The target was a thioredoxin family protein from Pseudomonas.

Target sequence: MPIRDVSEAEFNRAMHLLGMPALLYVWAPWCAPCRLFSPIYQQTVTPFPGVAAFRINAASAPQIQTALNLATVPAVLAFNRDGKETGRFIGLKNGQQLHEWVLAHLTTPAPPSPR

Starting sequence of the minibinder: SAVRRVLRLRRRLKREAEREGEPGAFAEPPLDASDVSLDELRDQLEQSEGRREYFREKGRRRIVRLAARLVRALREAIREEEAARQ

Folding the sequences together gives this model.
Amino acid sequence: MPIRDVSEAEFNRAMHLLGMPALLYVWAPWCAPCRLFSPIYQQTVTPFPGVAAFRINAASAPQIQTALNLATVPAVLAFNRDGKETGRFIGLKNGQQLHEWVLAHLTTPAPPSPR
Amino acid sequence: SAVRRVLRLRRRLKREAEREGEPGAFAEPPLDASDVSLDELRDQLEQSEGRREYFREKGRRRIVRLAARLVRALREAIREEEAARQ
Repeated sequence: MPIRDVSEAEFNRAMHLLGMPALLYVWAPWCAPCRLFSPIYQQTVTPFPGVAAFRINAASAPQIQTALNLATVPAVLAFNRDGKETGRFIGLKNGQQLHEWVLAHLTTPAPPSPR
Repeated sequence: SAVRRVLRLRRRLKREAEREGEPGAFAEPPLDASDVSLDELRDQLEQSEGRREYFREKGRRRIVRLAARLVRALREAIREEEAARQ
């Protein structure tokens, strides 16, 4: 699936209606490590089936770092199909590290069904 | 102290960015003045150097001046913290 560039409002709306796992990449144009990581995120995440992939520019989303309690960027957050955060990391990963991290969070078991 | 000067400059930079129509330029959570780590100071330095370069290209002279002052204060704060740990 193609990666969606979103505003805060667009992301929140998408997560309200989303019935699948999601990733959110938070970046900024002044962030030198983000220049290295942005193509890694694009190339690594686009092939994953069954995940909604987002990225948000902190320069045009002035509340996002405070809302998510992110001291710095780049950062990636994972959400389950119910919109609940299941994990995050801050800083760089190479393509293999990111691939493995995404697999772990896409394959994280859903909460046990009520019985 | 150099850490207190960092905190004042961060607040001033945030206000100046808002005044110049750049509200996202410094939208990070506040630093805890009582417990700022050396790693946090180094991260802030990298981000401030990046802001200086980015806003220089955009022609935001007041933001660049404040970012340059913040860079110097961060370097001093890092030096003070390194010396205290020896």

All structures were modeled, and the effects on binding are estimates drawn from them that have not been tested by experiment.

The first trial introduced P23D into a loop of the binder, and the predicted effect was negative. P23 had rested against the target's P62, whereas the aspartate variant could not be placed reliably on the target. Two proline rings can make a small nonpolar contact, which a charged side chain would probably reproduce poorly. The starting design remained the current lead.

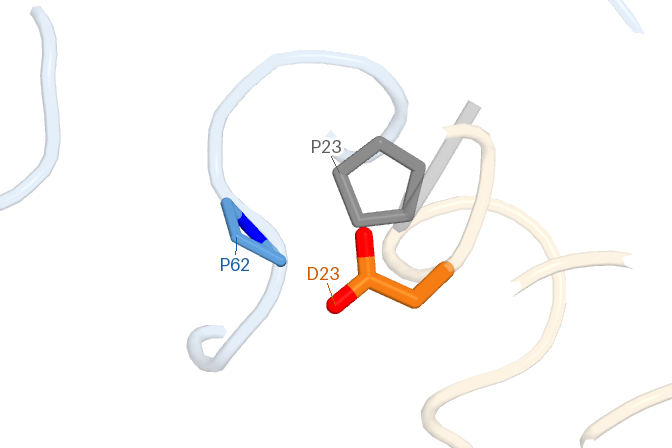
P23D beside the target's P62, with the old side chain in gray, the new one in orange and target residues in blue. In every panel, a dashed line is a polar contact in that particular model; the text follows the consensus of the predictions, so the two can differ.

With R51I, in the binder's second helix, predicted affinity was much lower. R51 had lain against the target's W30, and its replacement left the binding mode uncertain. Arginine can lay both its long aliphatic stem and its flat, charged tip along an indole ring. The shorter, branched isoleucine may have lacked the reach and shape to do the same.

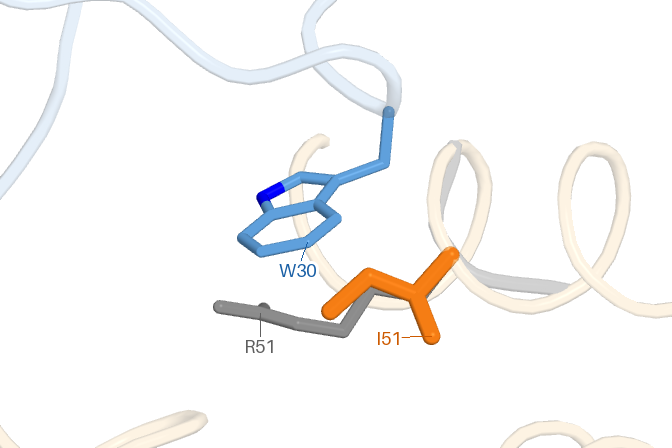
R51I near the target's W30, with the variant superimposed on the earlier design's pose.

The loop mutation A25P was predicted to bind much worse. A25 had only grazed the target's W30, and no dependable arrangement of the complex emerged with proline. So faint a contact hardly explained the loss, which may instead have come from proline restricting the loop's backbone.

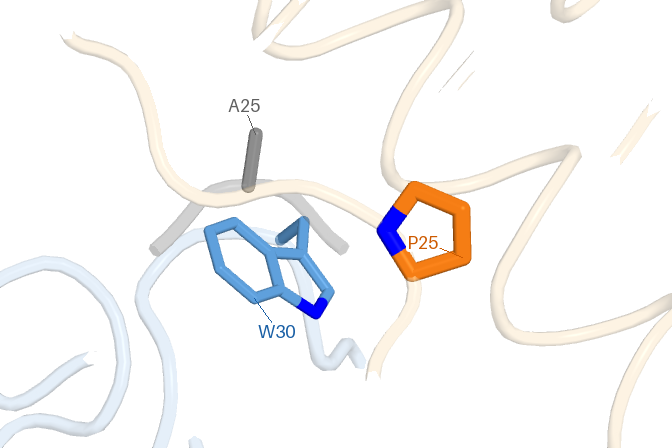
A25P and the target's W30, with the variant overlaid on the earlier design's pose.

Y54R, in the second helix, had a strongly negative predicted effect. The tyrosine had sat against both P29 and W30 of the target, while the arginine variant had no well-defined position. A broad aromatic face suits these two ring-bearing residues, and a flexible, charged chain was probably a poor substitute.

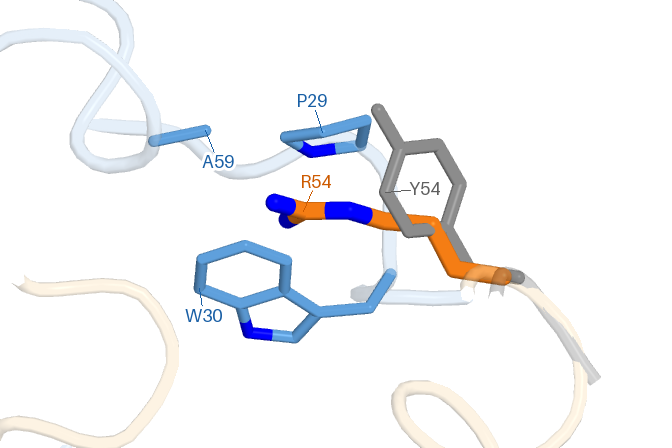
Y54R with the target's P29, W30 and A59, the variant laid onto the earlier design's pose.

The next trial combined E28T in the loop with E46F and Q47W in the second helix, and predicted affinity fell sharply. On the target, Q65, T66 and A71 had been in marginal contact with the binder's E28, P33 had supported E46, and W30, C31, T72 and V73 had been just within reach of Q47. The variant's placement was unreliable. Two new aromatic rings may have crowded the interface, but no single mutation could be blamed.

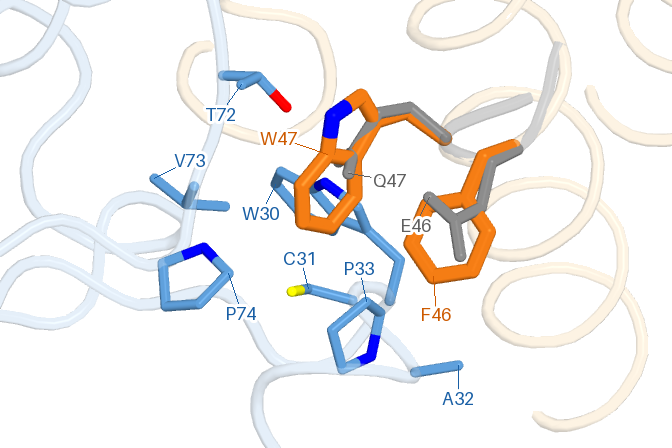
Q47W and E46F near the target's W30 to P33 and T72 to P74, with the variant overlaid on the earlier design's pose.

Replacing the binder's loop proline through P29N gave a design predicted to bind worse. The proline had nestled against the target's Q65, N69, L70 and A71, and with asparagine the complex was no longer modeled with confidence. A polar amide may have been ill suited to a site partly lined by leucine and alanine.

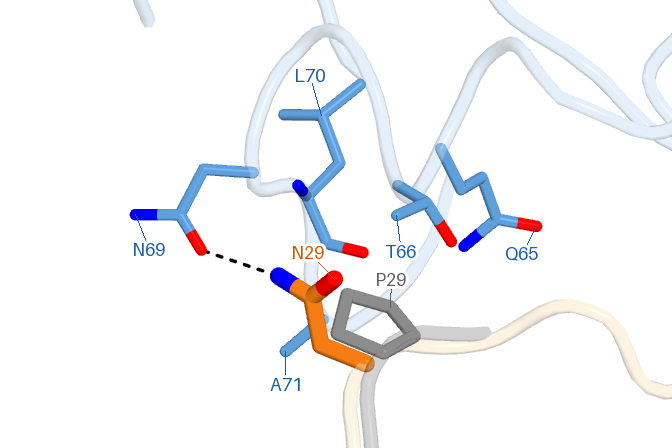
P29N with the target's Q65, T66, N69, L70 and A71.

For P29A, at the same binder position, the predicted effect was positive. Alanine kept the contacts with the target's N69 and L70, gave up those with Q65 and A71, and formed a backbone-to-backbone hydrogen bond with L70. Elsewhere, the binder's E28 settled against the target's A71, and its D43 gained a hydrogen bond to the target's T72. Removing the proline ring frees a backbone NH, but asparagine would have offered that too, so the small nonpolar side chain probably helped the two backbones approach. This variant became the current lead.

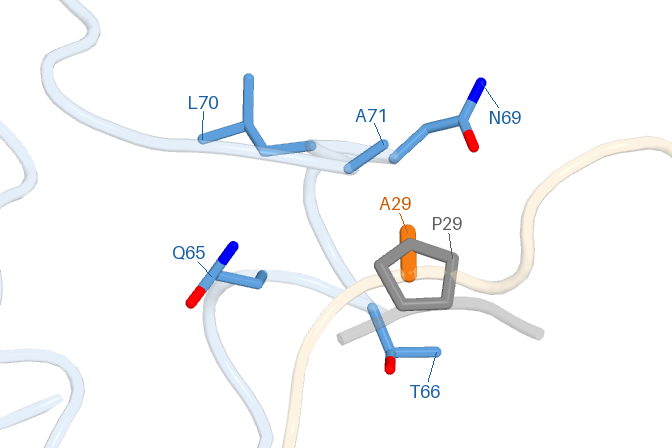
P29A with the target's Q65, T66, N69, L70 and A71.

D43Q, E46D and Y54E, made together in the second helix, were predicted to weaken binding greatly. In the current lead, D43 had hydrogen-bonded to the target's T72, E46 had touched its P33, and Y54 had covered its P29 and W30. The variant yielded no trustworthy complex. Loss of the aromatic ring was a plausible cause, given Y54R, although the altered side-chain lengths at 43 and 46 could also have contributed.

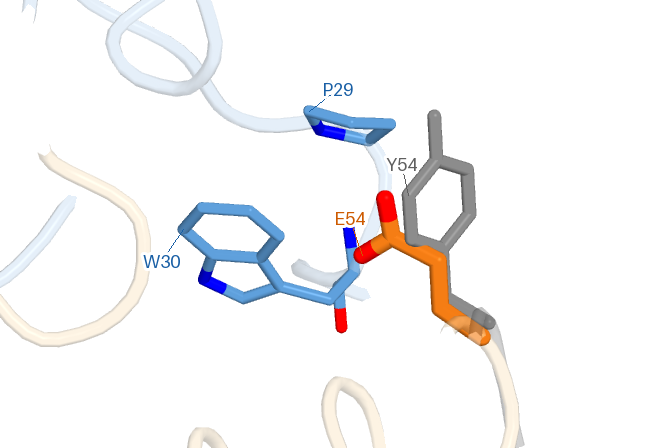
Y54E beside the target's P29 and W30, with the variant superimposed on the earlier design's pose.

Predicted affinity was far lower with the loop mutation E28F. The glutamate had lain along the target's Q65 and A71, but the phenylalanine variant could not be positioned with any certainty. A rigid, bulky ring may have fitted this partly polar surface less well than a flexible chain.

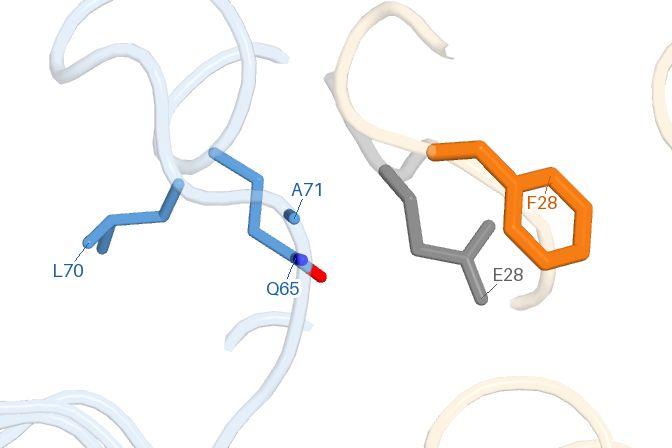
E28F with the target's Q65, L70 and A71.

D43Y, in the second helix, was also predicted to bind much worse. Aspartate had both touched the target's T72 and hydrogen-bonded to it, whereas tyrosine left the pose unresolved. Although tyrosine can form hydrogen bonds, its hydroxyl lies at the far end of a large ring and was probably out of position for this partner.

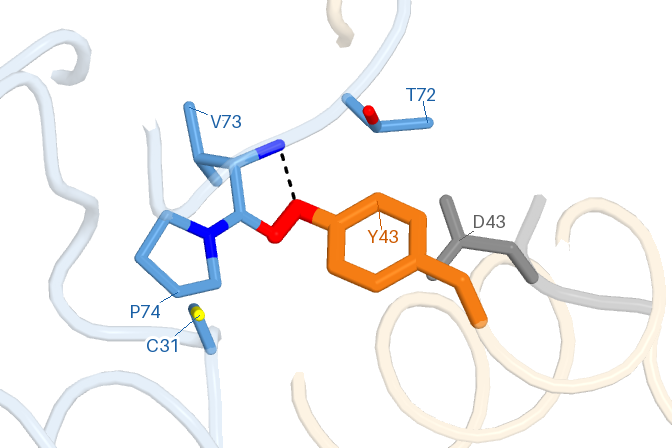
D43Y with the target's C31, T72, V73 and P74.

The more conservative D43N gave higher predicted affinity. Asparagine retained the hydrogen bond to the target's T72, though its close packing against that residue was less evident. The contacts alone did not explain the gain. One possibility is that a neutral amide of the same length was easier to shield from water than a carboxylate. The current lead now carried P29A and D43N.

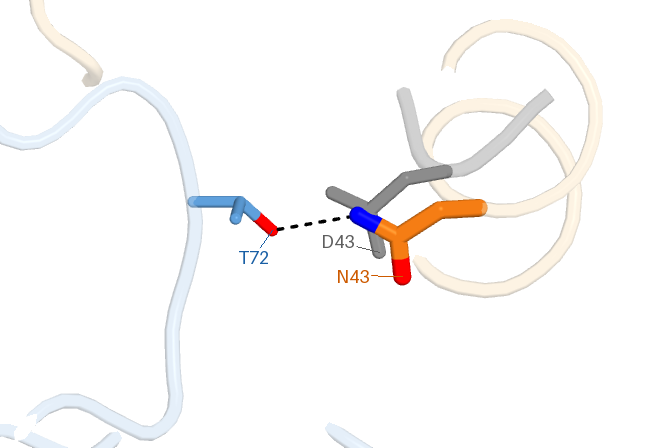
D43N beside the target's T72.

A67L, in the binder's third helix, had a large negative predicted effect. Neither residue made lasting contact with the target, yet three interactions disappeared elsewhere: the binder's L31 with the target's A71, the N43 hydrogen bond to the target's T72, and the binder's Q47 with the target's C31. The larger leucine may have disturbed the binder's own packing and thereby shifted its binding face.

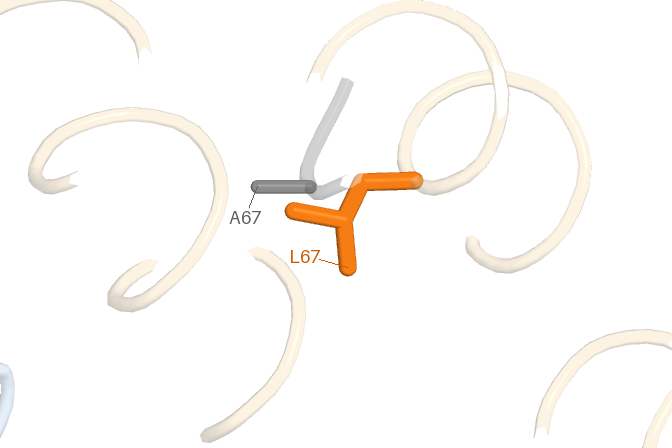
A67L, with no target residue close enough to be drawn.

E28F was then tried on the lead containing N43, and was again predicted to bind far worse. As before, the glutamate's contacts with the target's Q65 and A71 gave way to an uncertain pose. Seeing this in two backgrounds supported the inference that the loop position accommodated phenylalanine poorly.

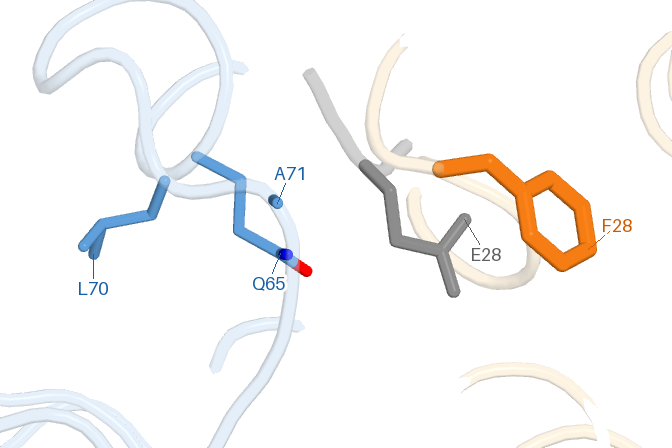
E28F in the N43 background, with the target's Q65, L70 and A71.

The combination of A29P, N43Q and Q47N lowered predicted affinity substantially. The restored loop proline touched the target's Q65, L70 and A71 but lacked the backbone bond to L70. In the second helix, Q43 still met the target's T72 without hydrogen-bonding to it. N47 preserved the glutamine's contact with the target's C31 and its hydrogen bond to the V73 backbone, and added one to T72. The binder's E28 and L31 both lost contact with the target's A71. The new bond apparently did not offset these losses, although the three mutations could not be weighed separately.

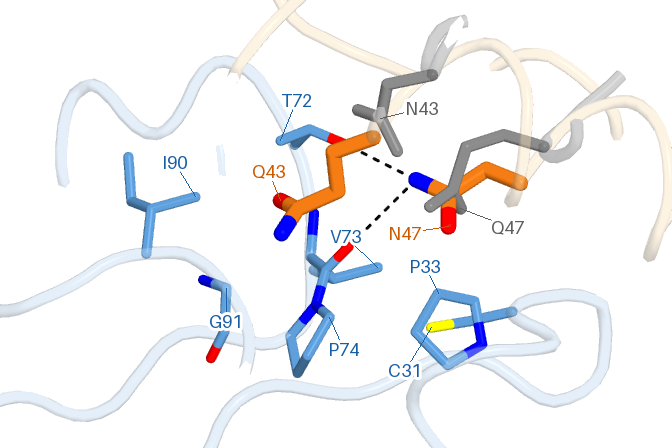
Q47N and N43Q with target residues including C31, P33, T72 and V73.

A design carrying A27G, S34D and Q47M was predicted to bind better. In the loop, A27 had touched the target's P62, whereas G27 hydrogen-bonded through its backbone to the target's T66. Loop position 34 had no persistent target contact as either serine or aspartate. In the second helix, methionine gave up the glutamine's hydrogen bond to the target's V73 backbone and instead fitted against W30, C31 and V73. Glycine's flexibility may have permitted the new bond, and a pliable nonpolar chain would suit that hydrophobic patch, but neither was tested alone. All three mutations were carried into the current lead.

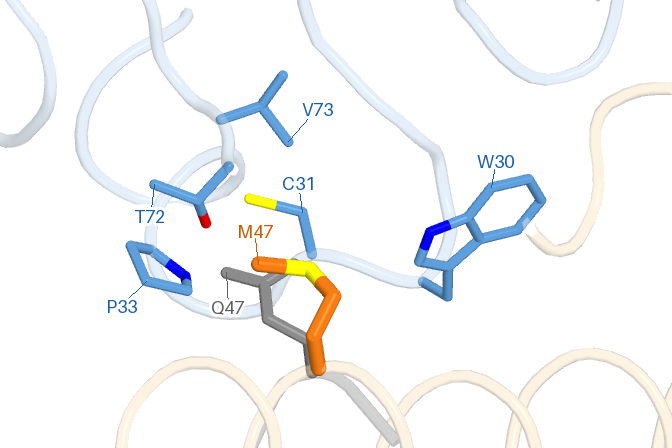
Q47M with the target's W30, C31, P33, T72 and V73.

G50H, in the second helix, was predicted to impair binding severely. The glycine had just brushed the target's W30, and the histidine variant had no credible placement. The absence of a side chain had probably left room for the tryptophan to approach the helix, room that an imidazole ring would occupy.

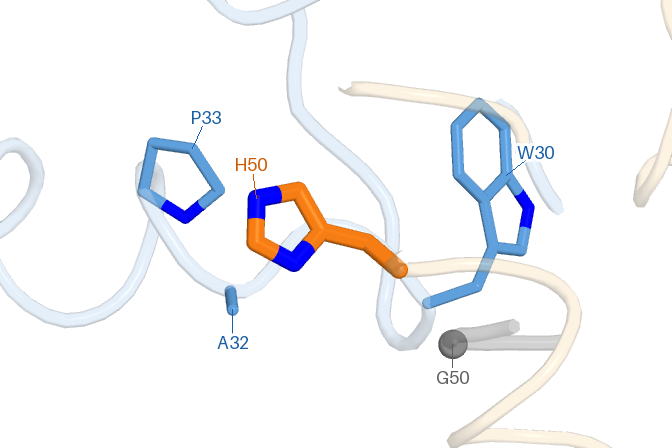
G50H with the target's W30, A32 and P33.

When the reversion A29P was made alone, the predicted effect was negative. Alanine had contacted the target's N69 and L70, while proline touched Q65, T66, L70 and A71 but lost the backbone hydrogen bond to L70. The binder's E28 also parted from the target's A71, and its M47 from the target's V73. Touching more residues thus did not appear to make up for the backbone pairing and the neighboring contacts that accompanied it.

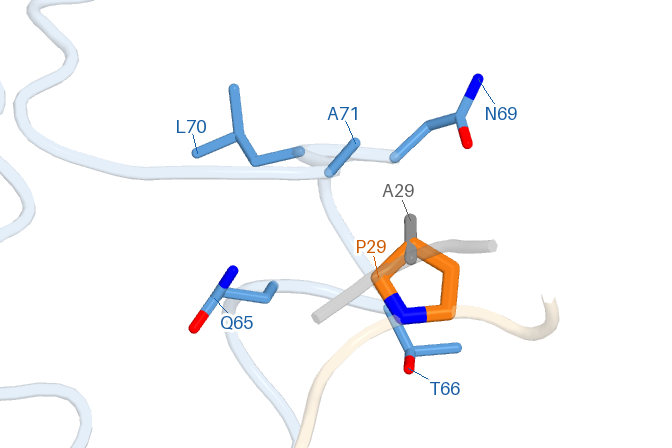
A29P with the target's Q65, T66, N69, L70 and A71.

With N43I in the second helix, the binder was predicted to bind much worse. Isoleucine stayed against the target's T72, as asparagine had, but could not supply the side-chain hydrogen bond. Together with the other variants at 43, this suggested that the position needed a polar group on a short side chain.

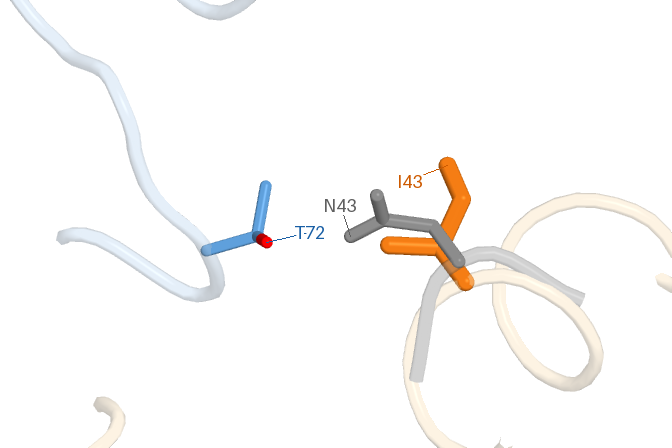
N43I beside the target's T72.

F55L, also in the second helix, gave far lower predicted affinity. Phenylalanine had leaned on the target's W30, whereas leucine kept no consistent contact with the target. The binder's A25 moved against W30, and its M47 exchanged the target's V73 for P33, suggesting a shifted interface. Hydrophobicity alone seemed insufficient here, perhaps because the reach and flat face of the ring were needed.

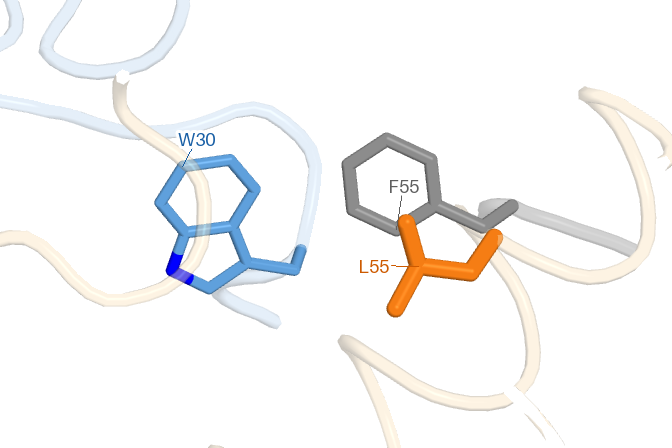
F55L beside the target's W30.

The best design overall carried A27G, P29A, S34D, D43N and Q47M. It was predicted to bind far better than the starting design, and its interface was modeled with confidence.

Final sequence: SAVRRVLRLRRRLKREAEREGEPGAFGEAPLDADDVSLDELRNQLEMSEGRREYFREKGRRRIVRLAARLVRALREAIREEEAARQ

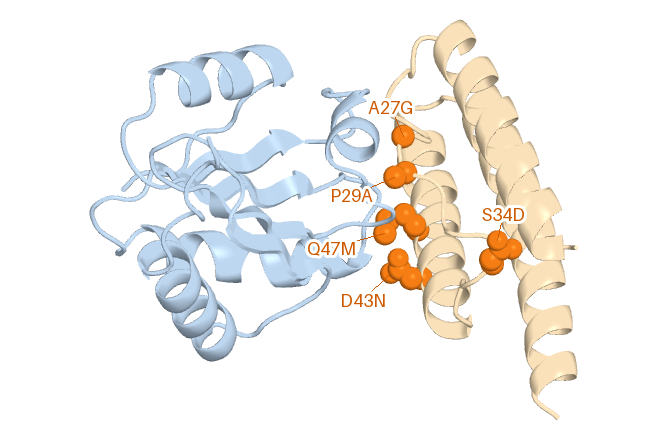
The final complex, with the target in pale blue, the binder in pale orange and the side chains that differ from the start as orange spheres.

Taken together, the predictions favored a binder that surrounded the target's W30 from its second helix. This meant aromatic rings at binder positions 54 and 55, the long arginine at 51, and glycine at 50 to leave room. Methionine at 47 lay across the target's W30, C31 and V73, although its own contribution was never isolated, and the same reservation applied to E46 against the target's P33.

Along the target's stretch from T66 to V73, the predictions favored small residues and well-placed hydrogen bonds. Asparagine was the preferred residue at binder position 43, bonding to the target's T72, while the neighboring Q44 bonded to the target's A71 backbone. In the binder's loop, alanine at 29 allowed backbone pairing with the target's L70, G27 bonded to its T66, E28 lay against its A71, and P23 met its P62.

The predictions disfavored giving up the aromatic rings at binder positions 54 and 55, shortening R51 to isoleucine, adding bulky rings at 28, 43 or 50, and removing the polar group at 43. They also argued against proline at 25 or 29, asparagine at 29 and aspartate at 23, and against enlarging A67 to leucine, even though that residue lay away from the interface.